# Engineering a minibinder against Endonuclease III

The target is Endonuclease III from Alphaproteobacteria.

Target sequence: MEKPKSKKAAAASQPKRSAANRRRRTLYTPQEIDEIFRRFSVQRAEPKGELEHVNAFTLLVAVVLSAQATDAGVNRATRALFAVADTPEKMLALGEEAVGGYIRTIGLWRNKARNVIALSQALIRDFGGEVPQTREELVTLPGVGRKTANVVLNMSFGQPTMAVDTHILRIGNRIGLAPGKTPEQVEDTLVRIIPDKYMRHAHHWLILHGRYVCKARKPDCPACVIADICKSPEKTTSTPAPLVPIGDPEPLAAQ

Starting binder: QYETEEDFLNDYYAEIYDILEYGEISDFEEMFEKYEDNFQKLSEENKEDTLEFFSREIAEKKAAQ

Every structure and change in binding described here is a computed prediction, not a measurement.

## Candidate 1

The binder mutations Asp11 to Glu, Tyr13 to Ile and Tyr17 to Asn give a candidate predicted to fall far short of the starting design, the first running best.

Originally, two rings on binder helix 1 lie against target loops: Tyr13 against target Gln68, Gly107 and Leu108, and Tyr17 against target Gln68, Ala69 and Thr70. Binder Asp11 has no steady partner. The mutant cannot be placed reliably, plausibly because smaller side chains cannot cover the same surface.

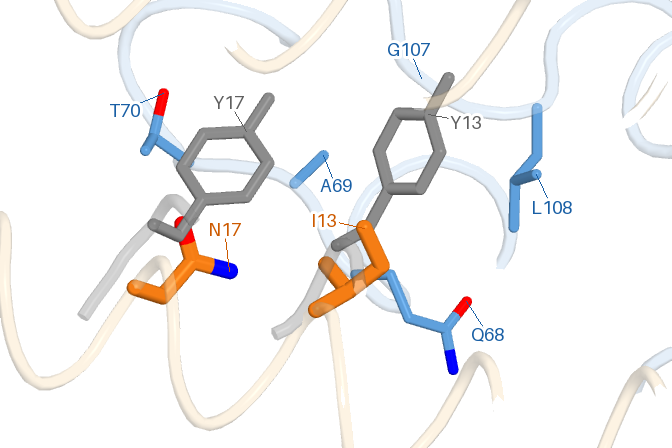
Tyr17 to Asn and Tyr13 to Ile, with old side chains in gray, new ones in orange, and target Gln68, Ala69, Thr70, Gly107 and Leu108 in blue. Each close-up shows one of several predicted models, with close polar atoms joined by dashes; a bond that most other predictions lack is treated as absent in the text.

## Candidate 2

Grafting Leu9 to Phe and Tyr22 to Gly onto the running best greatly improves its predicted grip. Both mutations are carried forward.

Binder Phe9 keeps the leucine's contact with target Leu108 and also reaches Gln68. Binder Gly22 gives up the tyrosine's hydrogen bond to target His167 and its packing against His167 and Arg217. The binder shifts: its Asn10 hydrogen-bonds to target Gln68, its Asn46 meets target Leu108, and its Glu45 switches salt bridges from target Arg110 to Arg114. Bridges to target Arg217 and Arg76 are lost. The new seating may explain the gain, but neither mutation is tested alone.

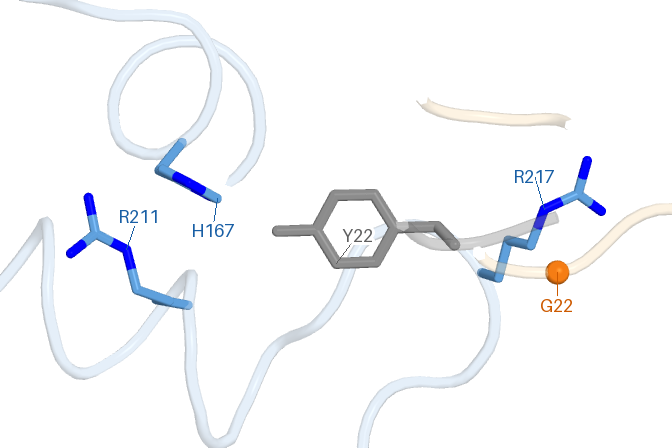
Tyr22 to Gly beside target His167, Arg211 and Arg217.

## Candidate 3

Compared with the running best, the combination of Tyr17 to Phe, Glu29 to Leu, Glu45 to Asp and Asp49 to Glu is predicted to reduce affinity sharply.

Binder Phe17 still covers target Ala69 and Thr70, and position 29 stays off the interface. On helix 3, the shorter Asp45 loses the bridge to target Arg114. The longer Glu49 keeps its bridge to target Arg110, but bonds to the backbone of Leu108 and Trp109 instead of Arg110. Binder Asn46 and Glu52 also lose contacts, suggesting that the length of these acids matters alongside their charge.

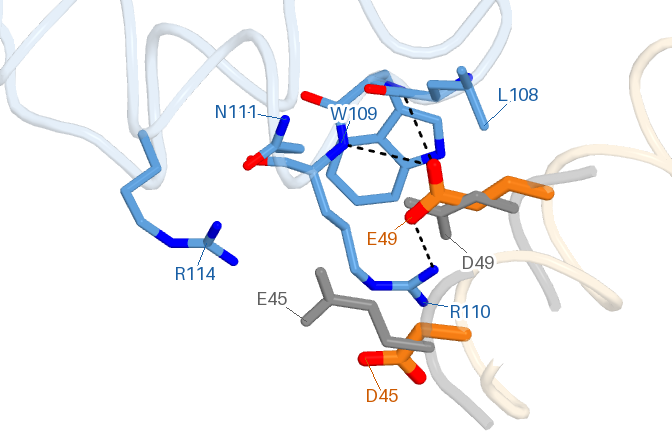
Asp49 to Glu and Glu45 to Asp beside target Leu108, Trp109, Arg110, Asn111 and Arg114.

## Candidate 4

With Lys41 to Asp, Asn46 to Asp and Glu57 to Leu, the binder is expected to hold the target far less firmly.

Binder Asn46 had rested on target Leu108 and hydrogen-bonded to Asn111. Binder Glu57 only grazed target Arg76, and Lys41 had no steady contact. No dependable complex emerges, so the contacts cannot identify the cause.

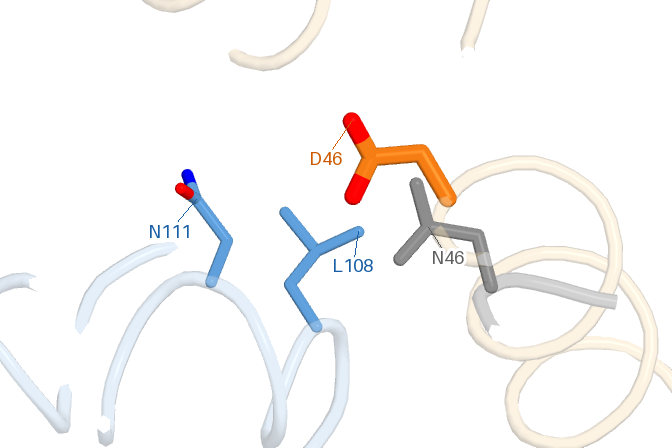
Asn46 to Asp beside target Leu108 and Asn111.

## Candidate 5

With Tyr13 to His, Glu21 to Gln, Glu45 to Ser and Glu48 to Leu, the modelled grip is much worse.

Binder Glu21 had merely brushed target Gln255, but Glu45 and Glu48 formed salt bridges with target Arg114 and Arg110, respectively. The mutant's position is uncertain. Losing those charges may be responsible, as may putting a smaller, more polar ring at binder position 13.

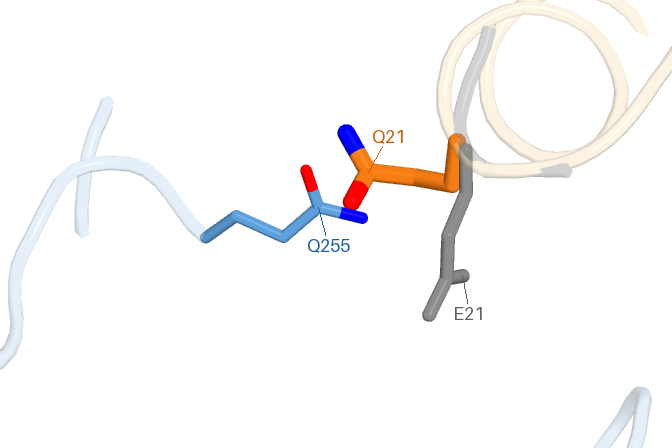
Glu21 to Gln near target Gln255, with the variant laid onto the earlier design's pose.

## Candidate 6

The model estimates that Tyr17 to Ile, Asp18 to Pro, Glu45 to Lys and Glu57 to Arg greatly diminish binding.

No convincing arrangement is found. The binder loses its ring over target Ala69 and Thr70, and its Asp18 salt bridge to target Arg217. Proline may also distort helix 1, while the new positive charges could repel target Arg110, Arg114 and Arg76.

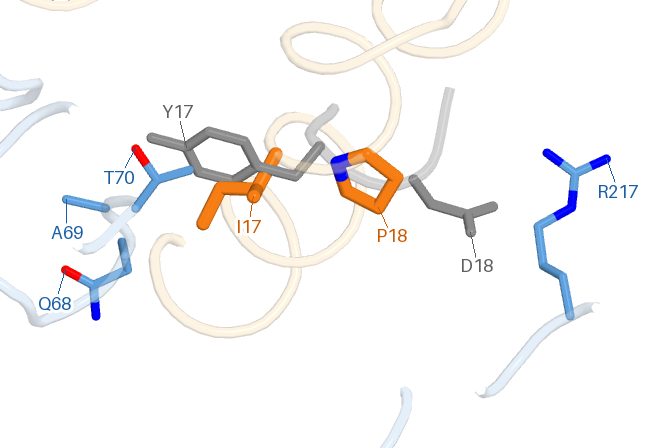
Tyr17 to Ile and Asp18 to Pro beside target Gln68, Ala69, Thr70 and Arg217.

## Candidate 7

The set Phe9 to Trp, Asn10 to Glu and Asp18 to Pro is predicted to underperform the running best by a wide margin.

Binder Phe9 and Asn10 both met target Gln68, through packing and a hydrogen bond, respectively. Larger replacements might crowd that spot, and proline again removes the acid facing target Arg217. Without a trustworthy placement, these remain conjectures.

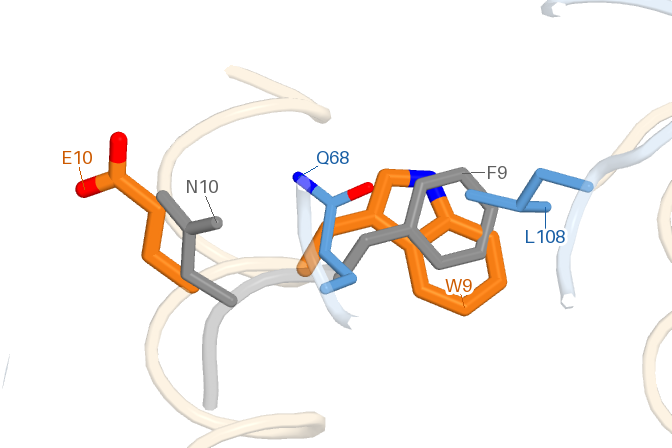
Phe9 to Trp and Asn10 to Glu near target Gln68 and Leu108, with the variant laid onto the earlier design's pose.

## Candidate 8

Grafting Glu21 to Asn and Thr50 to Met onto the running best severely loosens its computed grip.

Binder Glu21 and Thr50 made only glancing contact with target Gln255 and Leu108, respectively, yet the mutant has no well-defined binding position. The old contacts do not explain so large a loss.

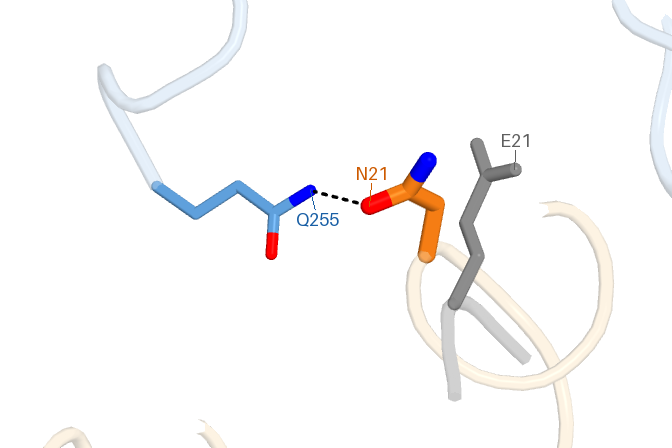
Glu21 to Asn near target Gln255.

## Candidate 9

Relative to the running best, Asp18 to Ser and Phe53 to Thr are predicted to lower affinity substantially.

Binder Ser18 still hydrogen-bonds to target Arg217 but cannot form the salt bridge. Binder Thr53 still touches target Gly107, with a much smaller side chain. Elsewhere, a hydrogen bond to the backbone of target Thr105 appears and packing against target Arg104 disappears. Keeping the same partners seems insufficient when charge and ring surface are removed together.

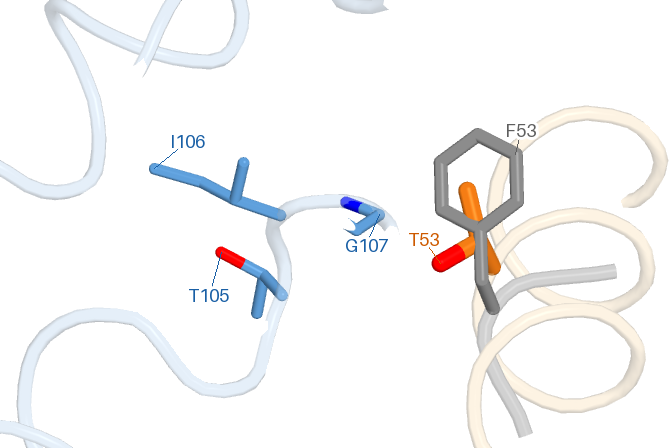
Phe53 to Thr beside target Thr105, Ile106 and Gly107.

## Candidate 10

With Glu45 to Tyr, Asp49 to Glu, Glu52 to Ile and Phe53 to Ser, the predicted hold is far weaker.

These mutations rewrite much of the binding face of helix 3. They remove the acids bridging to target Arg114 and Arg104, lengthen the one bonded to target Trp109 and Arg110, and strip the ring from target Gly107. Any of these could explain why the binder no longer docks convincingly.

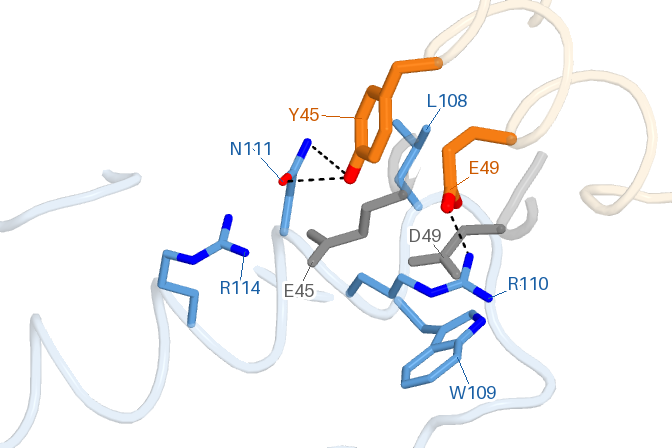
Asp49 to Glu and Glu45 to Tyr beside target Leu108, Trp109, Arg110, Asn111 and Arg114.

## Candidate 11

With Asp18 to Glu, Glu45 to Arg and Glu48 to Tyr, this binder is expected to grip much worse.

Binder Glu18 leaves target Arg217 for a hydrogen bond to Thr166. Binder Tyr48 has no steady partner, and Arg45 brings positive charge close to target Arg110. All three positions lose their salt bridges. The binder shifts and gains bridges to target Arg76, which apparently do not compensate.

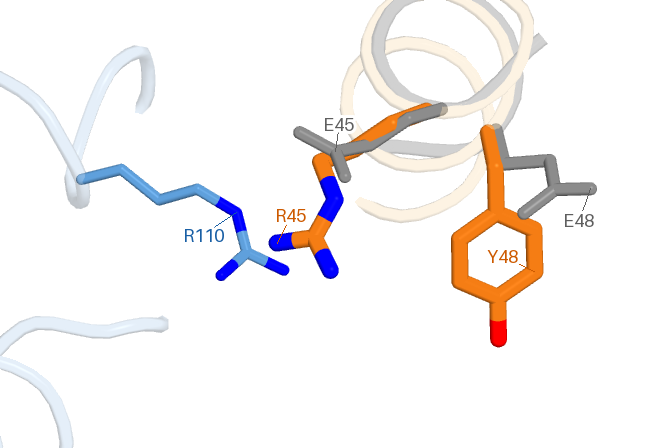
Glu45 to Arg and Glu48 to Tyr near target Arg110, with the old binder laid onto the new pose.

## Candidate 12

The model estimates that Phe9 to Leu, Tyr13 to Phe, Gly22 to Asp and Thr50 to Ile boost binding. This candidate replaces candidate 2 as the running best.

Binder Leu9 and Phe13 keep their predecessors' contacts, so neither the ring at 9 nor the hydroxyl at 13 appears essential. Binder Asp22 now lies against target Arg217 and Lys218, with a backbone hydrogen bond to the latter. Binder Ile50, branched like threonine but nonpolar, settles against target Leu108, a natural hydrophobic partner. Elsewhere, binder Tyr17 gains a hydrogen bond to the backbone of target Gln68, while Asn46 loses its bond to target Asn111. No single mutation can be credited.

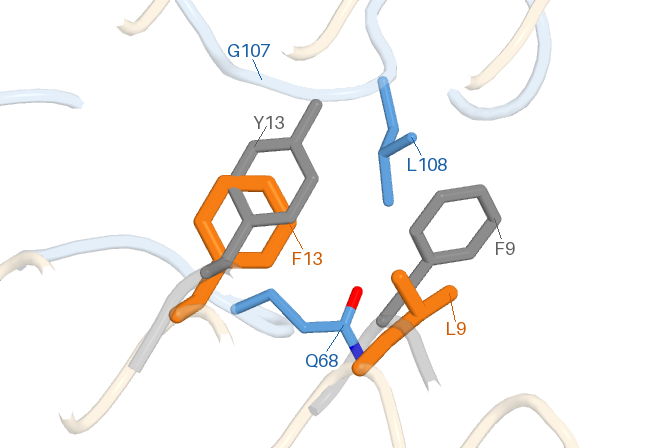
Tyr13 to Phe and Phe9 to Leu beside target Gln68, Gly107 and Leu108.

## Candidate 13

The set Tyr17 to Phe, Asp22 to Gly and Asn46 to Asp is predicted to roughly match the running best, and is not kept.

Binder Phe17 loses the hydrogen bond but lies against target Gln68, Ala69 and Thr70. Binder Gly22 releases target Arg217 and Lys218, while Asp46 stays on target Leu108. Unless effects cancel, the lost contacts are dispensable. This also points toward the helix 3 mutations as the trouble in candidate 3.

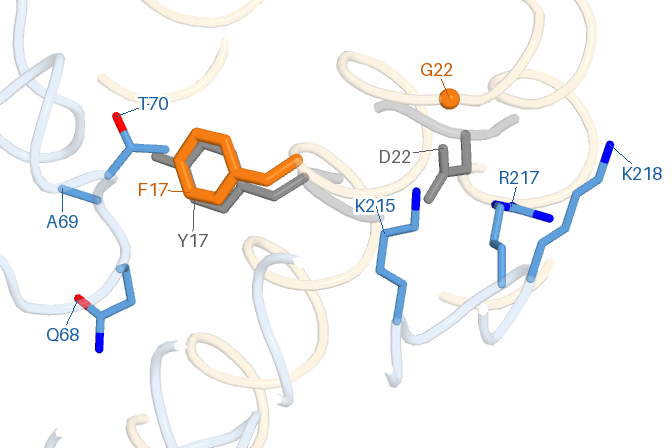
Tyr17 to Phe and Asp22 to Gly beside target Gln68, Ala69, Thr70, Lys215, Arg217 and Lys218.

## Candidate 14

Grafting Asn10 to Asp, Asp11 to Glu and Ile16 to Phe onto the running best improves its predicted grip. All three are carried forward.

Binder Asp10 keeps the hydrogen bond to target Gln68 and adds a salt bridge to Lys147. Adding charge without changing size is a plausible source of the gain, although binder Glu11 and Phe16, which lack steady target contacts, could act indirectly. Binder Ala14 and Arg56 also gain contacts with target Thr166 and Thr105, respectively, while some packing against target Gly107 and Leu108 is lost.

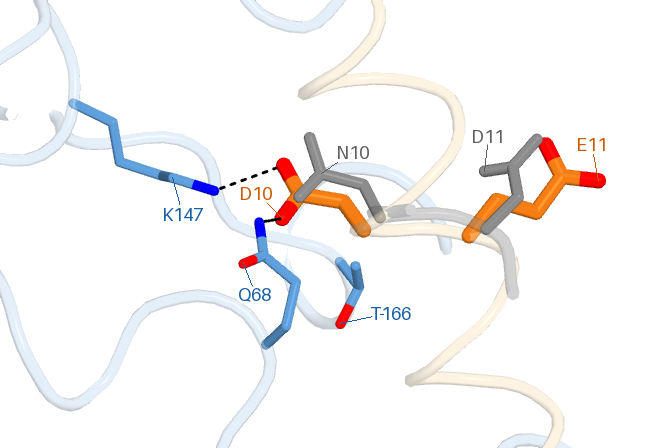
Asn10 to Asp and Asp11 to Glu near target Gln68, Lys147 and Thr166.

## Candidate 15

Compared with the running best, Glu21 to Trp and Asp22 to Tyr are predicted to reduce affinity.

Both binder acids had formed salt bridges with target Lys215. Now Trp21 only skims target Ala253, and Tyr22 lies against target Tyr212 instead of Arg217 and Lys218. Aromatic bulk seems a poor exchange for negative charge beside this basic loop.

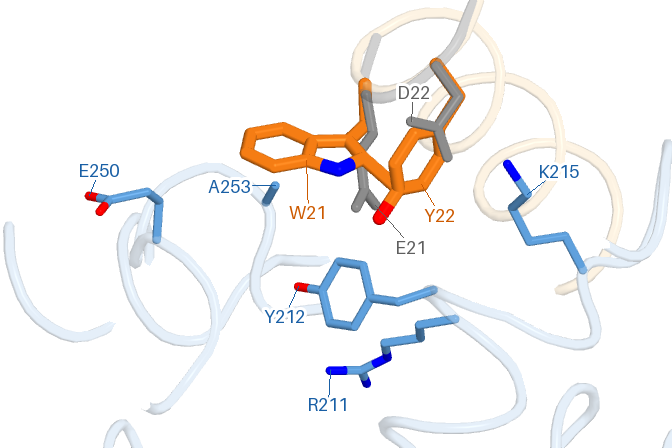
Asp22 to Tyr and Glu21 to Trp near target Tyr212, Lys215 and Ala253, with the old binder laid onto the new pose.

## Candidate 16

With Glu3 to Leu and Asn46 to Asp, the binder is expected to hold the target about as firmly, so the running best stands.

Leu3, in a binder loop, turns a marginal contact with target Thr182 into packing, without evident benefit. Binder Asp46 keeps its contact with target Leu108. Its tolerance here suggests that candidate 4 suffered from its other mutations, or from a background in which Asn46 still bonded to target Asn111.

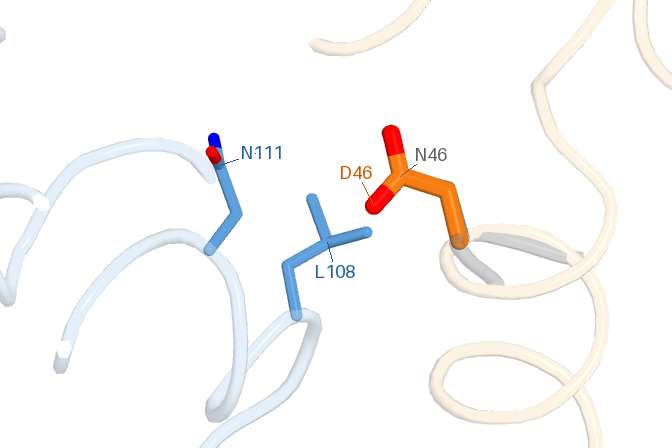
Asn46 to Asp beside target Leu108 and Asn111.

## What this target wants from a binder

Candidate 14 is the overall best, predicted to bind far better than the start. Its net mutations are Asn10 to Asp, Asp11 to Glu, Tyr13 to Phe, Ile16 to Phe, Tyr22 to Asp and Thr50 to Ile.

Final binder: QYETEEDFLDEYFAEFYDILEDGEISDFEEMFEKYEDNFQKLSEENKEDILEFFSREIAEKKAAQ

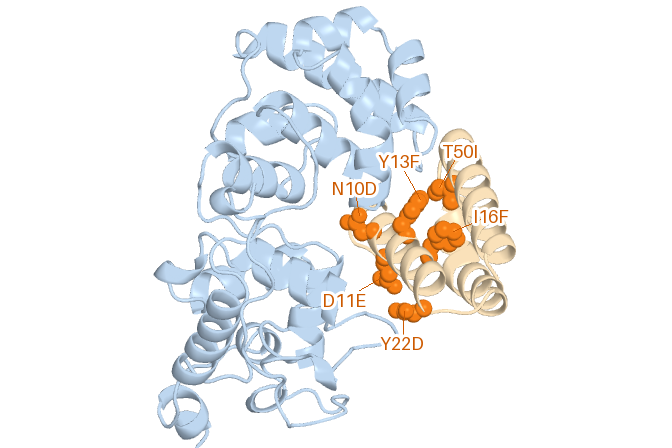
The final complex, with the target in pale blue, the binder in pale orange and side chains that differ from the start as orange spheres.

The predictions favor nonpolar and aromatic packing over the target loops containing Gln68 and Leu108. On the binder, this means Leu or Phe at 9, Phe or Tyr at 13 and 17, Ile at 50 and Phe at 53.

Around that center, they favor binder acids facing basic target residues: Asp10 toward Lys147, Asp18 and Asp27 toward Arg217, Glu21 and Asp22 toward Lys215, Glu45 toward Arg114, and Glu48 and Asp49 toward Arg110. Binder position 22 also tolerates Gly, and 46 accepts Asn or Asp in the later designs.

Although mutations were always tested in groups, the predictions argue against shrinking the binder's rings at 13, 17 and 53, placing proline at 18, putting bulky aromatics at 21 and 22, and resizing, neutralizing or reversing the acids that face target Arg110 and Arg114.